# Substitutions in a minibinder against a formylmethanofuran dehydrogenase subunit E domain protein

The target was a formylmethanofuran dehydrogenase subunit E domain-containing protein from Gammaproteobacteria, or possibly one domain of it. Its site combined loops, helices and a short stretch of strand.

Target sequence: MNLATENANISIADNGELVSINCSDALTYHTGNAWFGVAIAFRALEVAANAFKNANQTWDRNQLTIVSAHPGPGVKDTIEYITHCISNQRFQLTEECKSSNACNSNMRFAWWISNDTHTAFINLRHNFIPTLFNELLDRLGTIDEKNSDQQDFKKLKQDLANNILQQPLPENFRCDLYRGSIKPEQLLTENLD

Starting 63-residue minibinder: MPRYPLAFLSPERREEEGLRALEEAEREGRGEEFVAQVRRWDLIYDADILEVLEVLEERLRRR

Computed backbone of the complex, before any changes:
């Protein structure tokens, strides 16, 4: 899968030491085929990085806690690679991710990312996801599946992944930065590794 | 039904949790439904879990 990753970069501190990461690094870290989830999550974390830095707030692995509404393995691996939140037990999926409804048009692309003082709520804008994507989510793997649905879904994910990597972040993401932090001791942490 | 889609788990955890979840589903008479749902998760999340799915389908045939 060839994705246009050259403009997707994040700088993050690790106890004060800057680490620079390109989306291609996250794709390499992910050993599966969930490159769409990698691309979306990478750009969402880029939005968070920009929000914290623009507000002069700390963007450092040593303070981060993340709640994700998206259960995909590409999202998981991207969050871990960039932030270490999963291996450090600073990560939780929402309850709605833990049901079969995560596999239909109720799927969400939303994240809450906290440092010690602030939270960035990041949400993929509704208009980025075309109606066909949601129709395919509701049909794939059901009796209503059509002959071309699997190939159409794969093609659509490819197109959307390149769009999210190439288009300006504010066109595709909403971000609300507010005071208050999710604390890691408040999480219901499950072994996800 | 599993709490997490198997695709979200690490590769080394998927087979173990899949077999455990299938056994629970089989006790409820929902073994075939569970395996169909795992296939649906694979299609949606690109998890590349066909090897695990084959293990689950073989287990279902023996029960």
């Amino acid at each position: 899968m060839n994705l246009a990753t050259e403009n997707a970069n994040i700088s993050i501190a690790d106890n004060g030491e800057l680490v620079s990461i390109n989306c291609s690094d996250a794709l390499t870290y992910h050993t599966g085929n969930a490159w769409f989830g990698v691309a979306i999550a990478f750009r969402a974390l880029e939005v968070a990085a920009n929000a914290f830095k623009n507000a002069n707030q700390t963007w450092d692995r040593n303070q981060l806690t993340i709640v994700s509404a998206h259960p995909g393995p590409g999202v998981k691996d991207t969050i871990e690679y960039i932030t270490h939140c999963i291996s450090n037990q600073r990560f939780q999926l929402t309850e709605e991710c833990k049901s079969s409804n995560a596999c239909n048009s109720n799927m969400r692309f939303a994240w809450w990312i906290s440092n010690d003082t602030h939270t960035a709520f990041i949400n993929l804008r509704h208009n980025f996801i075309p109606t066909l994507f949601n129709e395919l989510l509701d049909r794939l793997g059901t009796i209503d599946e059509k002959n071309s649905d699997q190939q159409d879904f794969k093609k659509l994910k490819q197109d959307l992944a390149n769009n999210i990597l190439q288009q300006p972040l504010p066109e595709n993401f909403r971000c609300d930065l507010y005071r208050g932090s999710i604390k890691p001791e408040q999480l219901l942490t499950e072994n996800l590794d | 039904m599993p709490r997490y889609p198997l695709a979200f788990l690490s590769p080394e955890r998927r087979e173990e949790e899949g077999l455990r979840a299938l056994e629970e589903a089989e006790r409820e008479g929902r073994g075939e439904e569970f395996v169909a749902q795992v296939r649906r998760w694979d299609l949606i999340y690109d998890a590349d879990i066909l090897e695990v799915l084959e293990v689950l389908e073989e287990r279902l045939r023996r029960r």

All structures and binding outcomes came from prediction, and none was measured. Each variant was compared with its template, the best design up to that point.

## L9I+R13H

Binder Leu9 grazed target Lys76, Asn191 and Leu192, while binder Arg13 hydrogen-bonded to the Asn191 backbone. Predicted binding of L9I+R13H was on par with that of the template, which was retained. Neither new residue held a steady contact, suggesting that the original interactions contributed little.

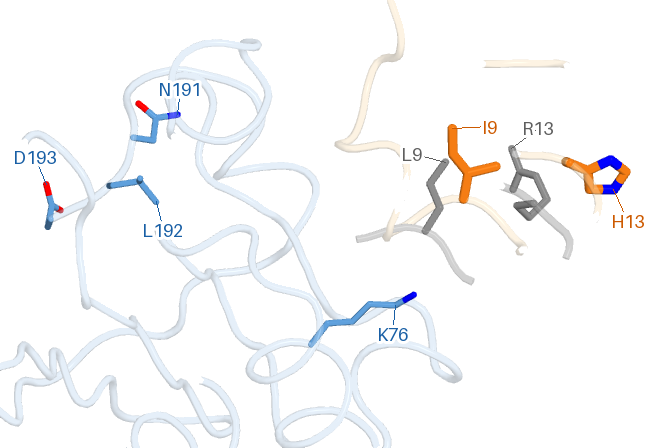
L9I+R13H, with old side chains gray, new ones orange, and target Lys76, Asn191, Leu192 and Asp193 blue. These views use one predicted model apiece and draw its polar contacts as dashes; the description keeps to bonds found in a majority of the models.

## F8I+D46Q+V55A

Binder Phe8 lay against target Pro71, Lys76, Phe91, Leu93 and Leu192. Binder Asp46 formed a salt bridge with target Lys157, and Val55, in the binder's third helix, had no steady contact. This variant was predicted to bind far better and became the template. Ile8 lost Phe91, while Gln46 hydrogen-bonded to Lys157 and touched target Ala34 and Trp35. The longer, neutral amide may have fitted better, but no substitution was isolated.

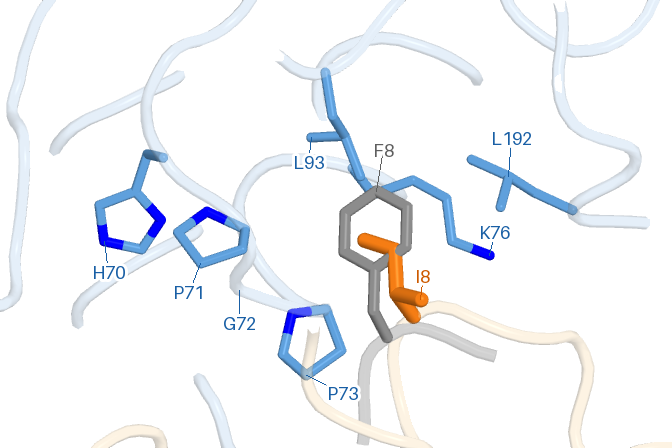
F8I beside target Pro71, Lys76, Leu93 and Leu192.

## R3S+Q46T

Binder Arg3 paired with target Glu95 and Glu190, and binder Gln46 met target Ala34, Trp35 and Lys157. Predicted affinity decreased following R3S+Q46T, and both were dropped. Ser3 formed no salt bridges, and Thr46 kept the Lys157 hydrogen bond but lost Trp35. Either shortened side chain could have been responsible.

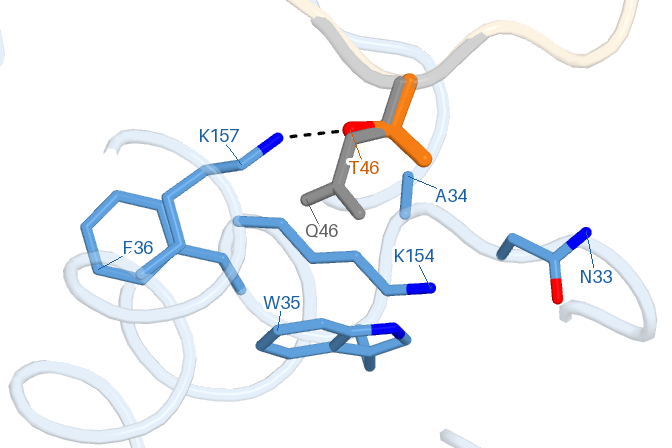
Q46T beside target Asn33, Ala34, Trp35 and Lys157.

## W41Y+L53A

Neither Trp41, in the binder's second helix, nor Leu53, in its third, steadily touched the target. With W41Y+L53A, the modelled complex seemed more tightly bound, and both were carried forward. Tyr41 hydrogen-bonded to the backbone of target Pro71 and rested against Pro71, Pro73 and Cys103, whereas Ala53 made no steady contact. The smaller ring and its hydroxyl probably suited this proline-rich loop.

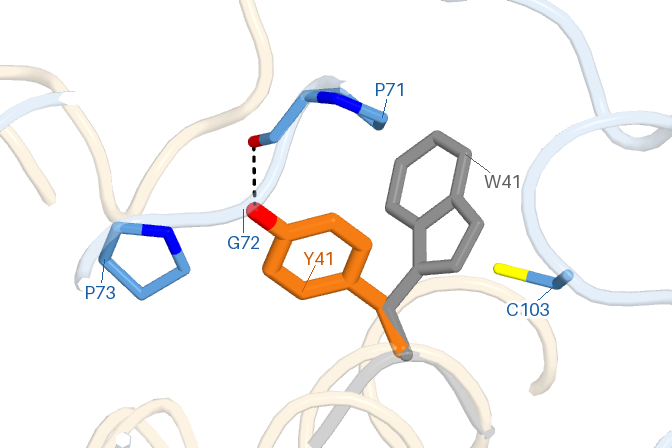
W41Y beside target Pro71, Gly72, Pro73 and Cys103.

## D48A

Asp48, in a binder loop, hydrogen-bonded to both the backbone and side chain of target Asn33. Against the target, D48A made for a far worse predicted binder and was discarded. The variant could not be placed reliably. Alanine's methyl group cannot accept hydrogen bonds, so an anchor had probably been removed.

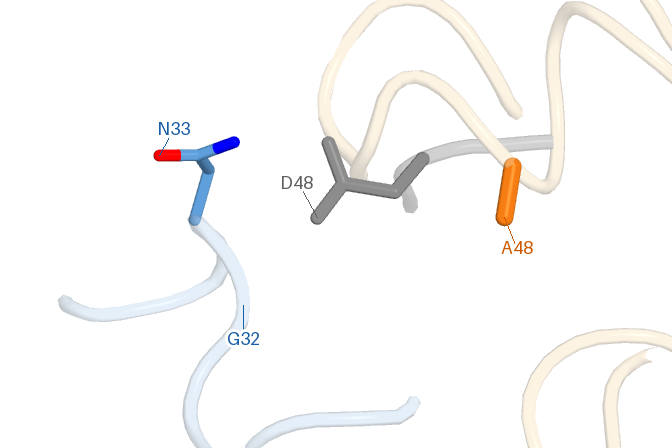
D48A overlaid on the earlier design's pose, beside target Gly32 and Asn33.

## R3H+R40K+L43S

Binder Arg3 paired with target Glu190. In the binder's second helix, Arg40 hydrogen-bonded to the backbones of target Cys103, Leu137 and Leu140, and Leu43 contacted target Leu140 and Gln150. Computed binding was far weaker than that of the template, which was kept. His3 only brushed the target, Lys40 preserved the backbone bonds, and Ser43 traded its packing for a hydrogen bond to Gln150. Lost nonpolar contact at position 43 was a plausible but unisolated cause.

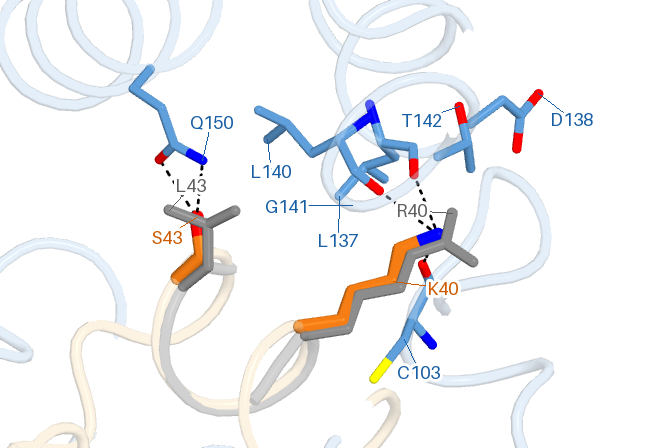
R40K+L43S beside target Cys103, Leu137, Leu140 and Gln150.

## R3H

Binder Arg3, the partner of target Glu190, was next replaced alone. The variant was predicted to bind about as well as the template and was not adopted. His3 lost the salt bridge and merely skimmed target Lys98. That bridge therefore appeared dispensable, and R3H alone did not explain the preceding result.

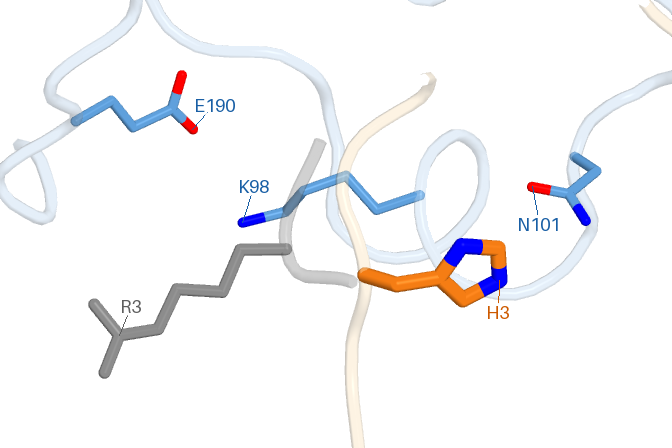
R3H beside target Lys98, Asn101 and Glu190.

## I8F+Y41W+Q46D

Binder Ile8 touched target Pro73, Lys76 and Leu93, binder Tyr41 hydrogen-bonded to target Pro71, and binder Gln46 did so to target Asn33 and Lys157. Predicted affinity decreased following these reversions, and the template stood. Phe8 added target Pro71, Phe91 and Leu192, but Trp41 touched only target Cys103, and Asp46 exchanged its hydrogen bonds for the Lys157 salt bridge. Losses at position 41 or 46 may have outweighed the ring's broader packing.

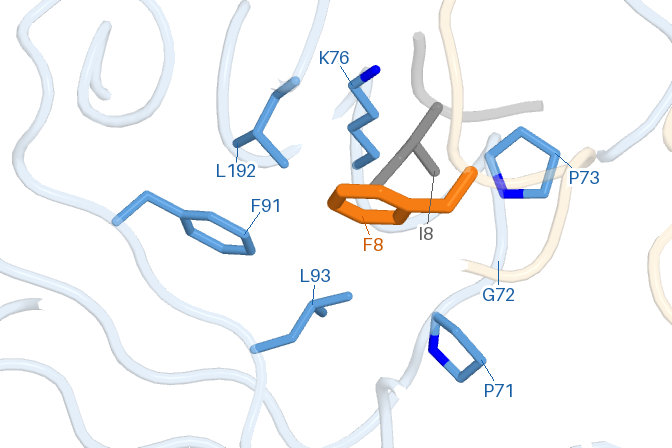
I8F beside target Pro71, Phe91, Leu93 and Leu192.

## Y41W+Q46D

Binder Tyr41 and Gln46, bonded respectively to target Pro71 and to target Asn33 and Lys157, were reverted with Ile8 left in place. With Y41W+Q46D, the modelled complex seemed far more loosely bound, and the pair was rejected. Trp41 had no stable contact, while Asp46 again paired with Lys157. The larger decline suggested that Phe8 had cushioned the previous variant.

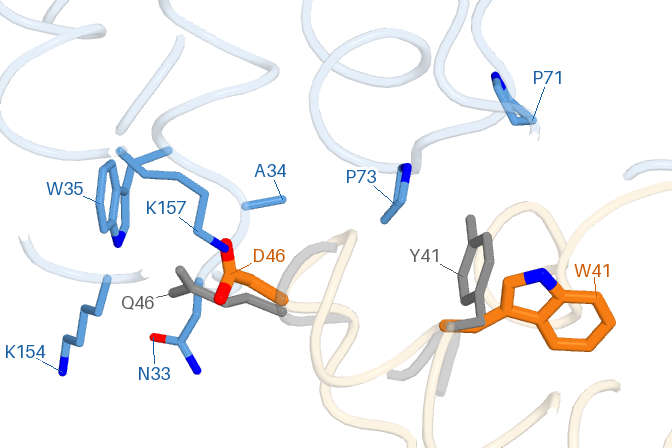
Y41W+Q46D beside target Asn33, Trp35, Pro71, Pro73 and Lys157.

## Y41W

Binder Tyr41, seated against target Pro71, Pro73 and Cys103, was changed alone. Y41W made for a far worse predicted binder and was not kept. Tryptophan lost both the packing and the Pro71 hydrogen bond, probably because its bulkier ring lacks a suitably placed donor. This supported Tyr41 as the source of the gain from W41Y+L53A.

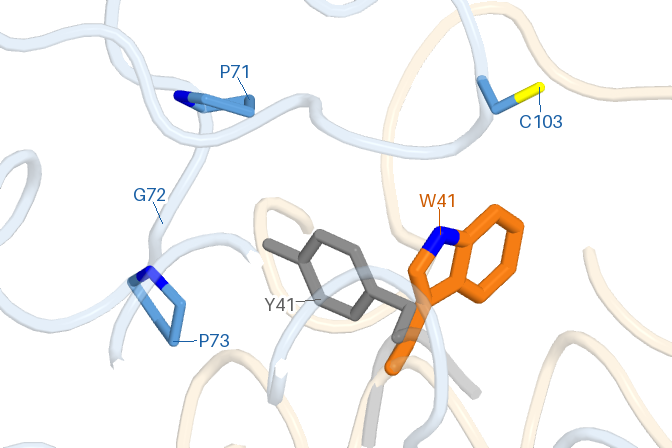
Y41W beside target Pro71, Gly72, Pro73 and Cys103.

## Y4F+Y41W

Tyr4, in the binder's N-terminal loop, contacted target Leu93, Glu190 and Leu192, while binder Tyr41 engaged the target's Pro71 loop. Predicted binding of Y4F+Y41W was far weaker than that of the template, which was retained. Phe4 shifted to target Pro71, Leu93, Thr94 and Glu95, and Trp41 was again disengaged. Because Y41W alone had a large effect, that of Y4F remained unresolved.

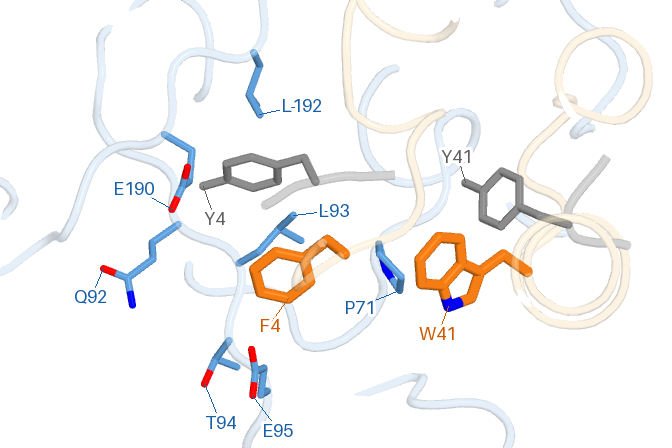
Y4F+Y41W beside target Pro71, Leu93, Glu95 and Glu190.

## I8F

Binder Ile8, lying against target Pro73, Lys76 and Leu93, was reverted alone. The variant was predicted to bind better and became the template. Phe8 kept those contacts and a backbone hydrogen bond to Lys76, and added target Pro71 and Phe91. A flat aromatic ring probably covered this largely nonpolar patch more fully, suggesting that F8I+D46Q+V55A had gained despite F8I.

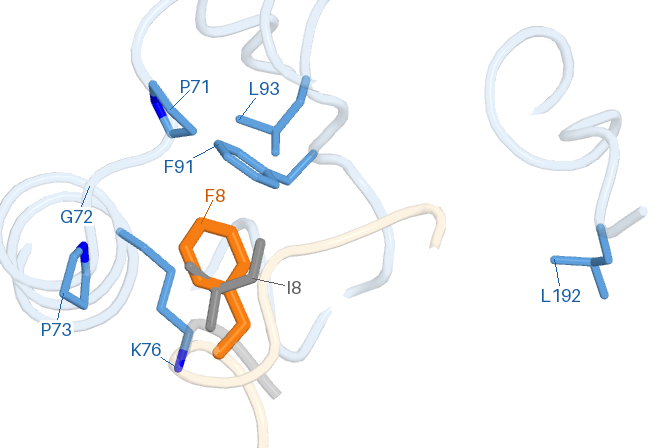
I8F beside target Pro71, Pro73, Lys76, Phe91 and Leu93.

## P5N+Y41W

Binder Pro5 rested on target Pro71 and Leu93, and binder Tyr41 hydrogen-bonded to that same target proline. Predicted affinity decreased sharply following P5N+Y41W, and both were discarded. No reliable pose emerged, so new contacts could not be assigned. Y41W might have sufficed to cause the decline.

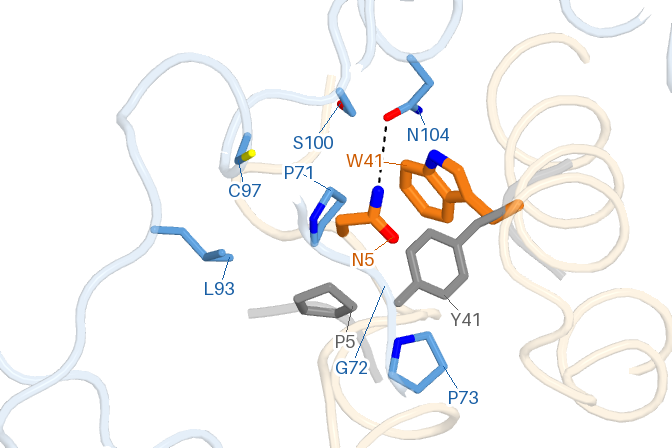
P5N+Y41W beside target Pro71, Gly72, Pro73 and Leu93.

## F8M+R40E+D48G

Binder Phe8 covered the patch around target Phe91, binder Arg40 bonded to the target backbone at Cys103, Leu137 and Leu140, and binder Asp48 held target Asn33. With F8M+R40E+D48G, the modelled complex seemed far more loosely bound, and the template stood. The binder's placement was uncertain. Removing Asp48 may have been enough, although losing the aromatic ring or placing glutamate near backbone carbonyls could also have contributed.

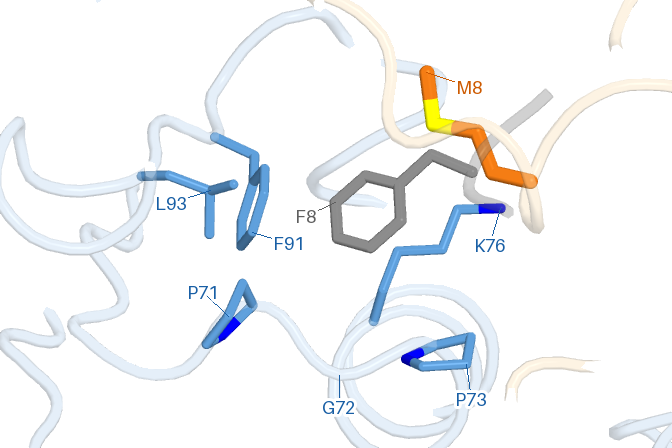
F8M overlaid on the earlier design's pose, beside target Pro71, Lys76, Phe91 and Leu93.

## R40I

Binder Arg40, with its hydrogen bonds to target Cys103, Leu137 and Leu140, was replaced alone. R40I made for an essentially unchanged binder in the prediction and was not adopted. Ile40 lost those bonds but lay against target Cys103 and Gly141. Nonpolar contact may have compensated, or the bonds may have offered little advantage over those made with water.

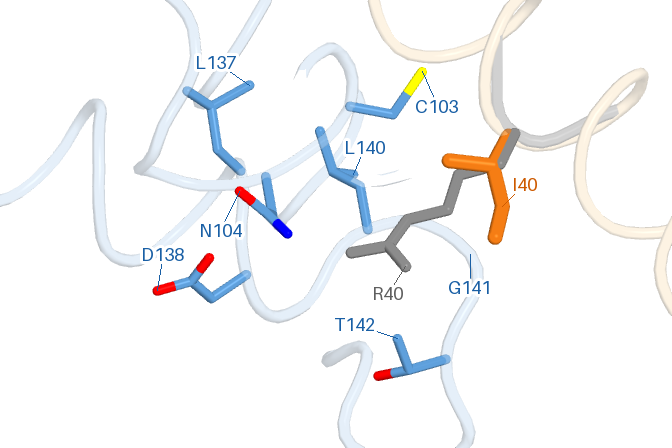
R40I beside target Cys103, Leu137, Leu140 and Gly141.

## P5T

Binder Pro5, in contact with target Pro71 and Leu93, was changed to threonine. Computed binding was weaker than that of the template, which was kept. Thr5 made no lasting contact, binder Tyr4 lost Leu93, and binder Phe8 lost its backbone hydrogen bond to target Lys76. Proline's rigid ring probably both supplied packing and positioned its loop neighbours.

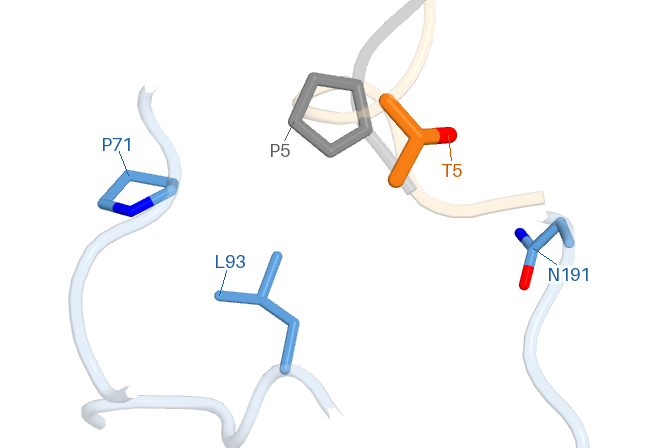
P5T beside target Pro71, Leu93 and Asn191.

## W41Y+D46Q+L53A+V55A and the preferences of the target

The best design was the I8F variant, which differed from the start by W41Y+D46Q+L53A+V55A. It was predicted to bind far better than the starting design, with a confidently modelled interface.

Final sequence: MPRYPLAFLSPERREEEGLRALEEAEREGRGEEFVAQVRRYDLIYQADILEVAEALEERLRRR

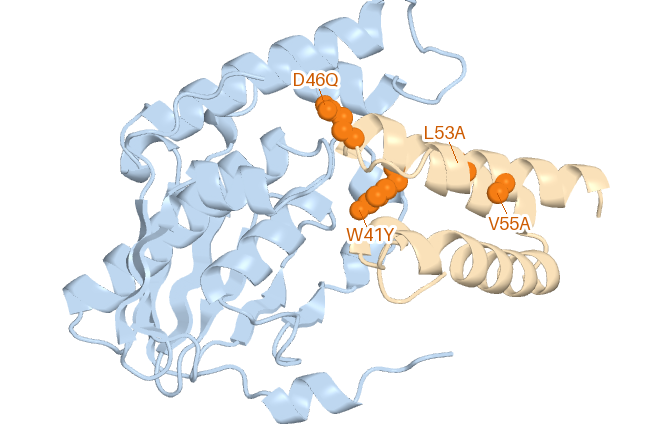
The final complex, with the target pale blue, the binder pale orange, and side chains that differ from the start shown as orange spheres.

The predictions favored a binder that enclosed the target's Pro71 to Pro73 loop with a rigid proline at position 5, an aromatic phenylalanine at 8 and a hydrogen-bonding tyrosine at 41. Near target Asn33, they favored a hydrogen-bond acceptor, aspartate, at binder position 48. Glutamine at 46, facing target Lys157, and leucine at 43 also appeared preferable, although only combined substitutions supported them. Binder Ile44 and Tyr45 packed into the site but were never varied.

Binder position 3 tolerated histidine, position 40 tolerated isoleucine, and positions 9 and 13 accepted a joint change, so not every modelled salt bridge or hydrogen bond was needed. The changes most clearly disfavored by the predictions were tryptophan at 41 and loss of the carboxylate at 48, followed by threonine at 5 and isoleucine at 8.